# Tuning a minibinder against UPF0200 protein HWN65_05935

The target is UPF0200 protein HWN65_05935 from a Candidatus Helarchaeota archaeon, possibly one domain of it. Its site combines helices, strands and loops, and a 63-residue minibinder meets it with two helices. Nothing here has been made or assayed, so all structures and binding effects are predictions.

Target sequence: MDNLKKIQKTGIGVVGLPGSGKSIVSEVAKELGIPTIVMGDVIRQTCIDRGLEINSENVGTVMVKIREEEGMNIVAKRTLPKLSEIEKSVVIIDGLRSFEEVELFRKHLNKFFIVAIHASPRTRYARIRKRSRFDDSKNLKVIQERDFREINAGIAKIIALADVMFVNEGRINPLKRRISKILRLIKENKWR

Starting binder: MSEDEEDIELDELEPSALKRFRKQLEKLEKSAKNKKMSKSEIAKEFNNISAKVARLYLKKKKR

A model of the two together, with the target as the first chain:
Amino acid sequence: MDNLKKIQKTGIGVVGLPGSGKSIVSEVAKELGIPTIVMGDVIRQTCIDRGLEINSENVGTVMVKIREEEGMNIVAKRTLPKLSEIEKSVVIIDGLRSFEEVELFRKHLNKFFIVAIHASPRTRYARIRKRSRFDDSKNLKVIQERDFREINAGIAKIIALADVMFVNEGRINPLKRRISKILRLIKENKWR
Amino acid sequence: MSEDEEDIELDELEPSALKRFRKQLEKLEKSAKNKKMSKSEIAKEFNNISAKVARLYLKKKKR
Repeated sequence: MDNLKKIQKTGIGVVGLPGSGKSIVSEVAKELGIPTIVMGDVIRQTCIDRGLEINSENVGTVMVKIREEEGMNIVAKRTLPKLSEIEKSVVIIDGLRSFEEVELFRKHLNKFFIVAIHASPRTRYARIRKRSRFDDSKNLKVIQERDFREINAGIAKIIALADVMFVNEGRINPLKRRISKILRLIKENKWR
Repeated sequence: MSEDEEDIELDELEPSALKRFRKQLEKLEKSAKNKKMSKSEIAKEFNNISAKVARLYLKKKKR
């Protein structure tokens, strides 16, 4: 029954396009003792269950297949029980890829916040190139094609509905302090 | 005068920036349907909006 009882936990979904710097939120969360559930672990476990090697091709294929077979929220559905294995009441949920997953968490959790990390495409592409050894012209097309695919797949809608957005264009320490303030308030059940 | 006081920014990402971003994305969604925009055109416009939001945010942090 959809309205019987919500899980008495607060979930913090973290979203951002490639190169936005989502890892900063995970780093601050770790410092605050806020555990993280990685939704991709559900997909990796499905690979193991099917006797497949864990690699990017198999993970991607399984992700597409189970979503086609069981719906766009299947990874979130399988993540919900894992929340009961965590003793902490506030949890980062990493790996949101569809709005249907957001809807499921909001339906079943006592509280669910979406935290977006935002940066301009220019900044994001520069960061991606710096981490990879690519020539400029070839890497830019590949980076843009991946970015356009992510924008159209569902992350853009999640970003648009974020409860808070952190702009990662400036210095790292002020950004970390702003993130820490919000995560601490959420942990203490004092934000919104 | 202390330079540390000028660097302190304690706000979360501004709610007004999120509202602006959301409104512009809603407008893009309607425009994409009316003009039958390609996925490439939609993604380019999303990124244009993203750049504008980032620039406005950075301007608000200046004096």

The binder's first helix lies along the target's Ile159 to Val167, while its second reaches from Phe148 past Pro121 to Glu169. Residues numbered above 100 belong to the target, and the others to the binder unless stated. Each step mutates the current lead, initially the starting binder.

## Step 1: p.Leu10Ser/p.Ala43Met

Leu10, in the first helix, grazes Arg178, and Ala43, in the second, sits against Phe148 and Ile151. If these mutations are engineered in, the target is predicted to find the binder a looser partner, so both are dropped. No reliable pose emerges. Serine may weaken the helix, or methionine may fit awkwardly.

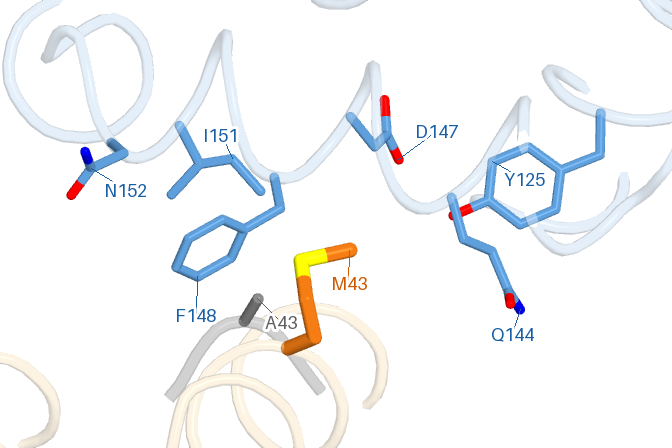
p.Ala43Met near Phe148 and Ile151, with the old side chain gray, the new one orange and target residues blue. Dashes in these pictures mark polar contacts in a single prediction; the discussion ignores those that don't recur across predictions.

## Step 2: p.Lys44Asn/p.Asn47Lys

Lys44 leans on Phe148, while Asn47, a turn further along, touches Pro121 and hydrogen bonds to Arg124 and Asp147. For this variant, predicted affinity falls sharply, and the lead stays. Its placement is uncertain, but a lysine near Arg124 could suffer charge repulsion.

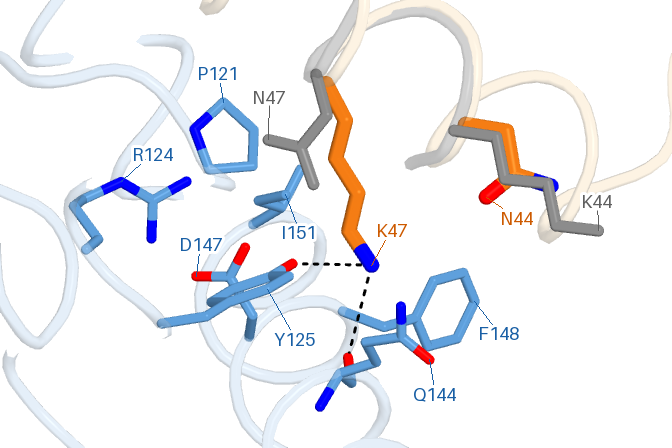
p.Lys44Asn/p.Asn47Lys with Pro121, Arg124, Asp147 and Phe148.

## Step 3: p.Phe21Gly/p.Phe46Asn

Phe21 rests on His118, Ile159 and Met165, and Phe46 on the target's Leu17, Ile151 and Ala156. The modelled interface after these mutations is plausibly far less stable, and neither is kept. There is no convincing pose, probably because each helix loses a large hydrophobic anchor.

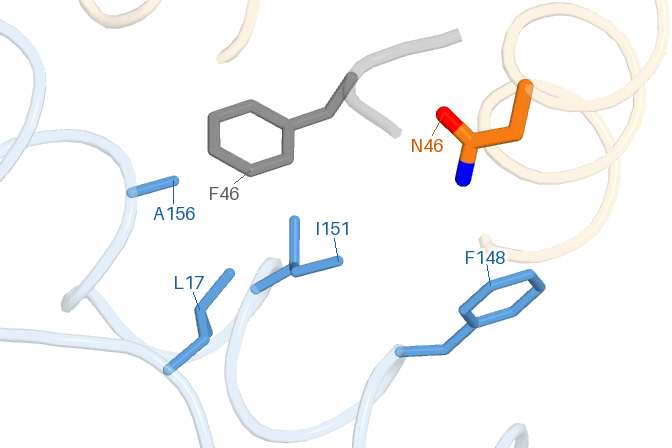
p.Phe46Asn, overlaid on the earlier design's pose, with the target's Leu17, Ile151 and Ala156.

## Step 4: p.Phe21Leu/p.Arg22Ala

Phe21 fills the patch around Ile159, and its neighbor Arg22 hydrogen bonds to the Ala160 backbone. Against the current lead, this variant's predicted binding is judged much worse, so it is set aside. It does not dock reliably. Leucine preserves hydrophobic character, whereas alanine cannot make the side-chain hydrogen bond, which may be the costlier change.

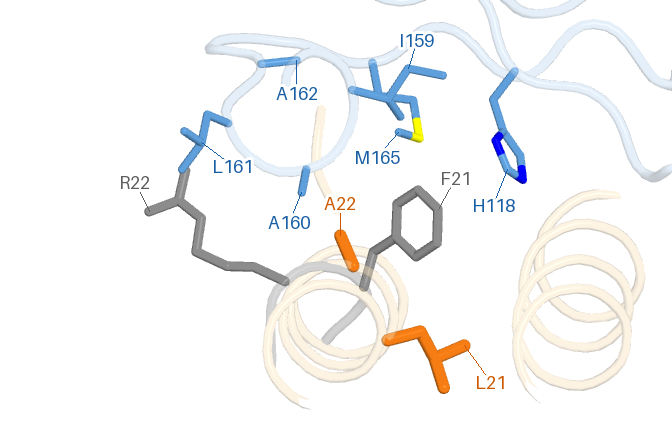
p.Phe21Leu/p.Arg22Ala, overlaid on the earlier design's pose, with Ile159, Ala160 and Met165.

## Step 5: p.Glu12Asp/p.Asn47Asp

Glu12 lies against the strand residues Val164 and Phe166, and Asn47 links Arg124 and Asp147. Once both aspartates are introduced, the design is expected to become a much weaker binder, and the lead is unchanged. The pose is unresolved. Asp47 could pair with Arg124, but may well repel Asp147.

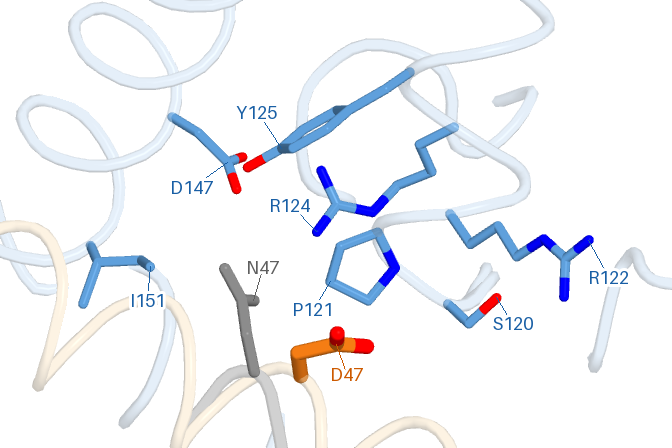
p.Asn47Asp among Pro121, Arg124 and Asp147.

## Step 6: p.Arg22Trp/p.Ala43Leu

Arg22 bonds to the Ala160 backbone, and Ala43 faces Phe148 and Ile151. With these mutations, the target is predicted to find the binder a far looser partner, so neither carries forward. No dependable complex forms in the model. A bulky indole may replace arginine's flexible hydrogen bond donor poorly, though Leu43 could contribute.

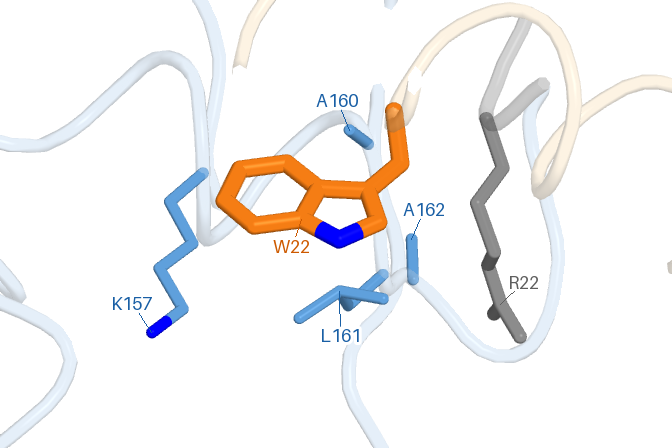
p.Arg22Trp beside Lys157, Ala160 and Leu161.

## Step 7: p.Ala43Glu/p.Ala54Ile

Both alanines are second-helix contacts, Ala43 with Phe148 and Ile151, and Ala54 with Ser120 and Glu169. For this variant, computed affinity drops steeply, and it is discarded. Without a trustworthy pose, the likely suspects are a charge against a hydrophobic patch and a branched side chain crowding a polar corner.

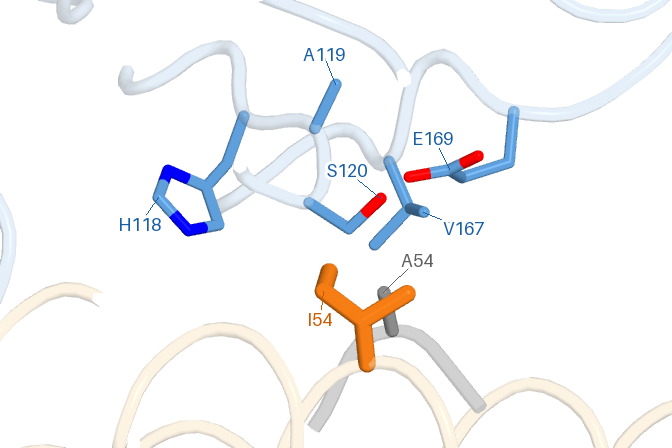
p.Ala54Ile with His118, Ser120 and Glu169.

## Step 8: p.Leu10Tyr/p.Phe21Ser

Leu10 only brushes Arg178, whereas Phe21 covers His118, Ile159 and Met165. The predicted interface after these mutations is plausibly much less stable, and the lead stands. The binder's position is again uncertain. Like glycine, serine at 21 probably leaves a hydrophobic surface uncovered, although the tyrosine's effect cannot be separated out.

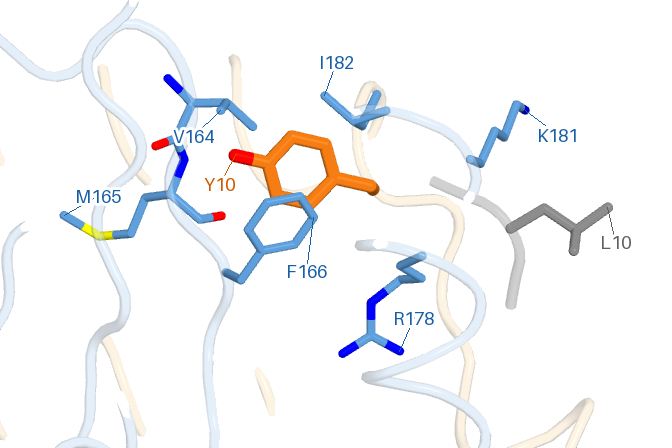
p.Leu10Tyr, overlaid on the earlier design's pose, near Phe166, Arg178 and Lys181.

## Step 9: p.Ile42Val/p.Leu58Phe

Near opposite ends of the second helix, Ile42 skims Asn152 and Leu58 touches Glu169. Compared with the current lead, predicted binding is judged worse, so both mutations go. No clear pose results, and the contacts do not explain why such conservative changes hurt.

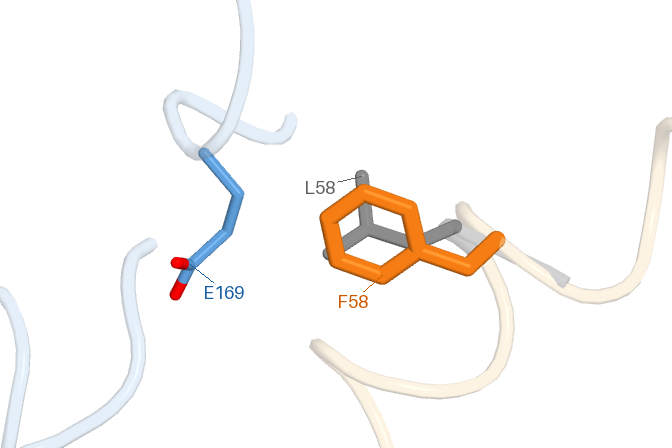
p.Leu58Phe next to Glu169.

## Step 10: p.Lys39Arg/p.Tyr57Phe

Lys39 rests on Asn152 and hydrogen bonds to it through its own backbone, while Tyr57 lies on Val167. Once these mutations are introduced, the design is predicted to bind more weakly, and they are not retained. The docking is unreliable. Charge and ring both survive, so the lost hydroxyl or the bulkier guanidinium may matter.

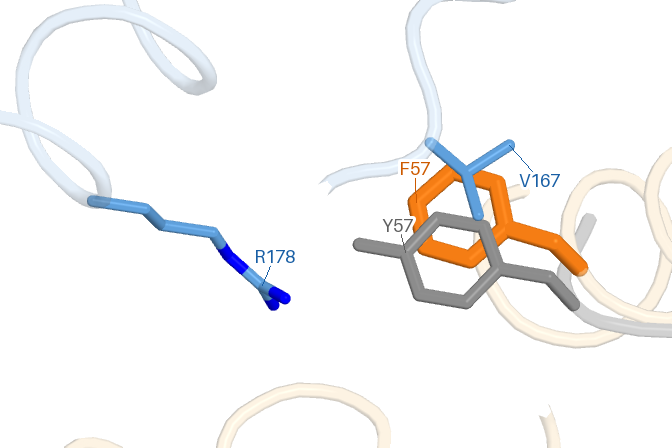
p.Tyr57Phe with Val167 and Arg178.

## Step 11: p.Glu14Asn/p.Leu58Tyr

Glu14, in the first helix, has no consistent target contact here, and Leu58 touches Glu169. If this pair is engineered in, the target is expected to find the binder an essentially unchanged partner, so the lead stays.

Asn14 makes no lasting contact either. Tyr58 rests on Glu169 and Gly170 and hydrogen bonds to their backbone, but Glu12 loses Val164 and Leu13 loses Val167. The gains and losses may cancel.

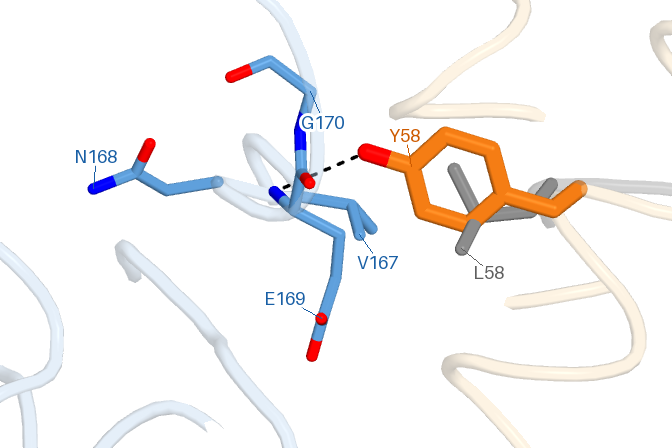
p.Leu58Tyr with Glu169 and Gly170.

## Step 12: p.Leu18His/p.Ala51Thr

Leu18, in the first helix, sits on Met165, and Ala51, in the second, grazes Ser120 and Pro121. For this variant, predicted affinity rises, and it becomes the current lead.

His18 keeps Met165, adds Ala162 and hydrogen bonds to the backbone of Ile159 and Ala160. Thr51 remains marginal, which suggests, without isolating it, that histidine helps by satisfying exposed carbonyls at a target helix's end. Glu12 loses Val164 and Phe166, and Leu13 loses its backbone bond to Met165, while Glu14 now engages the target.

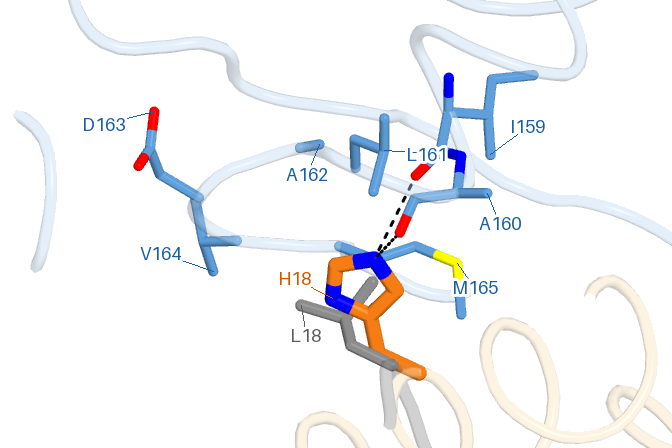
p.Leu18His with Ile159, Ala160, Ala162 and Met165.

## Step 13: p.Glu14Asp/p.Tyr57Phe

In this lead, Glu14 lies against Phe166, Val167 and Arg178, hydrogen bonds to the Val167 backbone and forms a salt bridge with Arg178. Tyr57 touches Val167 and also hydrogen bonds to Arg178. The modelled interface after these mutations is plausibly less stable, and neither is kept.

Asp14 merely brushes Met165, apparently too short to reach glutamate's partners. Phe57 keeps Val167 but has no hydroxyl for Arg178. A new contact between Ser40 and Phe148 seems too little to compensate.

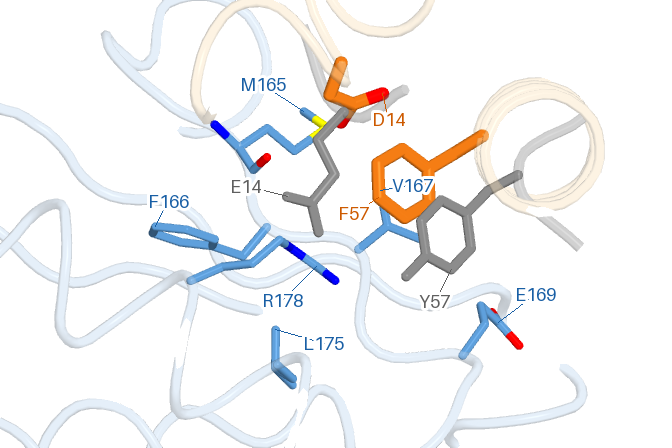
p.Glu14Asp/p.Tyr57Phe around Phe166, Val167 and Arg178.

## Step 14: p.Glu3Asp/p.Ala54Ser

Glu3, near the binder's N-terminus, has no persistent partner, and Ala54 sits against Ser120 and Glu169. Against the current lead, predicted binding is judged better, and both mutations carry forward.

Asp3 contacts Arg177 and forms a salt bridge with it. Ser54 hydrogen bonds to His118, Glu169 and the Ser120 backbone, so a small hydroxyl seems to suit the corner where isoleucine was tried. Either mutation could account for the gain.

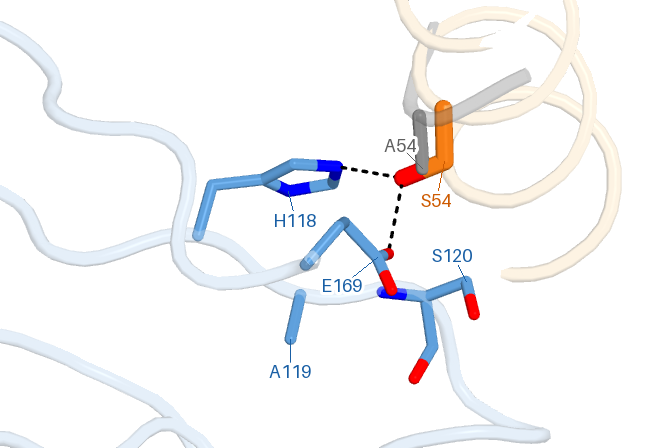
p.Ala54Ser among His118, Ser120 and Glu169.

## Step 15: p.Glu14Ser/p.Lys39Ile

Glu14 ties the Val167 backbone to Arg178, and Lys39 holds Asn152. Once these mutations are introduced, the design is predicted to become a far weaker binder, so the lead is retained. No credible pose remains. Serine lacks both the reach and the charge that position 14 now appears to need, and isoleucine may suit polar Asn152 poorly.

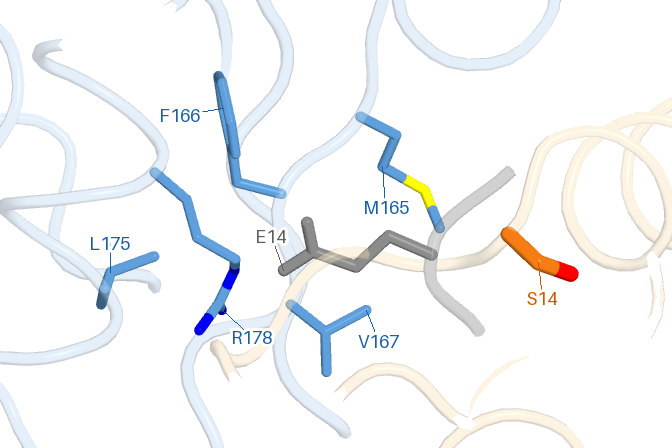
p.Glu14Ser, overlaid on the earlier design's pose, with Phe166, Val167 and Arg178.

## Step 16: p.Ala17Glu/p.Leu58Glu

The binder's Ala17 has only glancing contact with Met165, while Leu58 rests on Glu169. With these glutamates in place, the target is expected to find the binder a much looser partner, and both are dropped.

Glu17 still just skims Met165, and Glu58 hardly meets Glu169, plausibly because like charges repel. Leu13 picks up Ile182, but Asp3 and Asp7 both lose their salt bridges to Arg177.

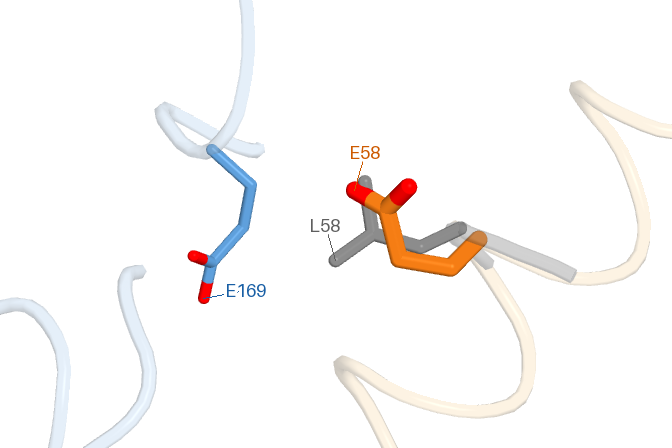
p.Leu58Glu beside Glu169.

## Step 17: p.Ala43Phe/p.Lys44Ser

Ala43 contacts Phe148 and Ile151, and Lys44 leans on Phe148. For this variant, predicted affinity stays about level, so the lead is unchanged.

Phe43 keeps alanine's partners and adds Asp147, while Ser44 has no regular contact. Lys39 gains Phe148 and Ser50 gains Pro121, but Asn47 loses its hydrogen bonds to Arg124 and Asp147. Extra packing may offset those losses. Since a ring fits at 43, size alone is unlikely to explain the earlier results there.

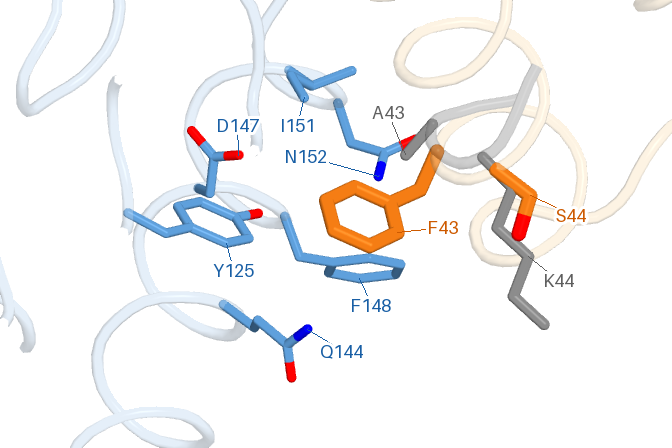
p.Ala43Phe/p.Lys44Ser with Asp147, Phe148 and Ile151.

## Step 18: p.Phe21Leu/p.Asn47Leu

Phe21 covers His118, Ile159 and Met165, and Asn47 touches Pro121 while bonding to Arg124 and Asp147. The predicted interface after these mutations is plausibly more stable, and this variant takes the lead.

Leu47 trades the hydrogen bonds for packing against Pro121, Asp147, Phe148 and Ile151, suggesting that this pocket welcomes hydrophobic bulk more than charge. Leu21 settles on Ile159 and Ala160. Its presence here points to the loss of Arg22 as the trouble in step 4, though the background differs.

His18 gains packing and a backbone hydrogen bond at Ala160, and Leu25 reaches Ala156. Meanwhile, the backbone bonds from Arg22 to Ala162 and from Lys39 to Asn152 disappear, as does Phe46's contact with the target's Leu17.

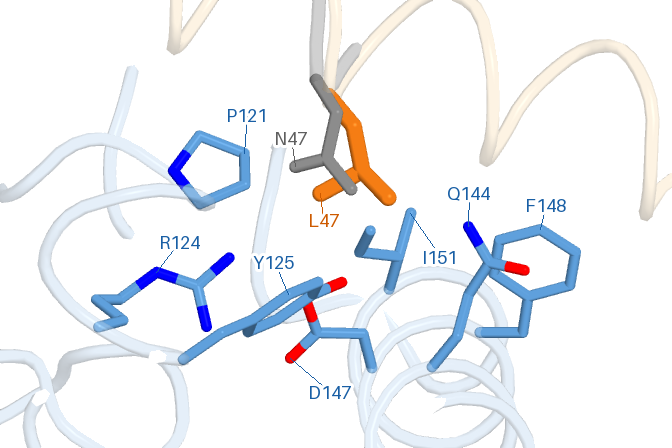
p.Asn47Leu with Pro121, Asp147, Phe148 and Ile151.

## The resulting design

The best design overall carries p.Glu3Asp/p.Leu18His/p.Phe21Leu/p.Asn47Leu/p.Ala51Thr/p.Ala54Ser. It is predicted to bind far better than the starting binder, and its interface is modelled with confidence.

Final binder: MSDDEEDIELDELEPSAHKRLRKQLEKLEKSAKNKKMSKSEIAKEFLNISTKVSRLYLKKKKR

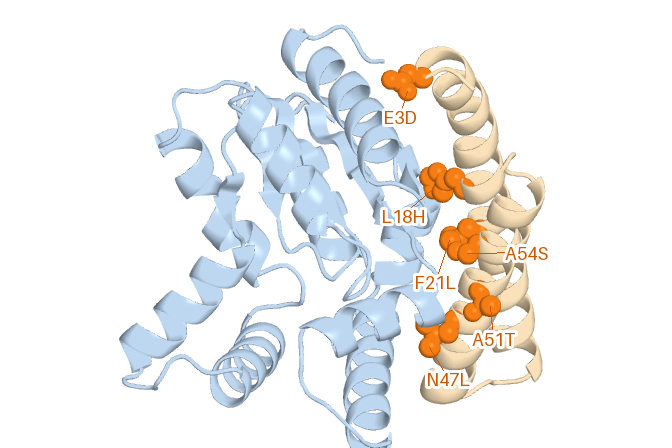
The whole final complex, with the target pale blue, the binder pale orange and side chains that differ from the start as orange spheres.

## What this target wants

The predictions favor a hydrophobic center, with Leu21, Leu25, Phe46 and Leu47 covering the target's Pro121, Phe148, Ile151, Ala156, Ile159 and Ala160. Alanine suffices at 43, and phenylalanine appears tolerated there.

Around that center, they favor well-placed polar groups: His18 and Arg22 for the backbone at Ile159 and Ala160, a small Ser54 between His118, Ser120 and Glu169, and a full-length Glu14 for Val167 and Arg178. Acidic Asp3, Glu6, Asp7 and Asp11 complement the target's Arg171, Arg177 and Lys181. Lys39 on Asn152 and Tyr57 on Val167 look worth keeping.

They disfavor tiny or polar replacements at 21 and 46, charge at 47, acid at 43 or 58, branched bulk at 54, losing Arg22, and shortening Glu14 once it is engaged. Because every mutation comes paired with another, each of these preferences remains an inference.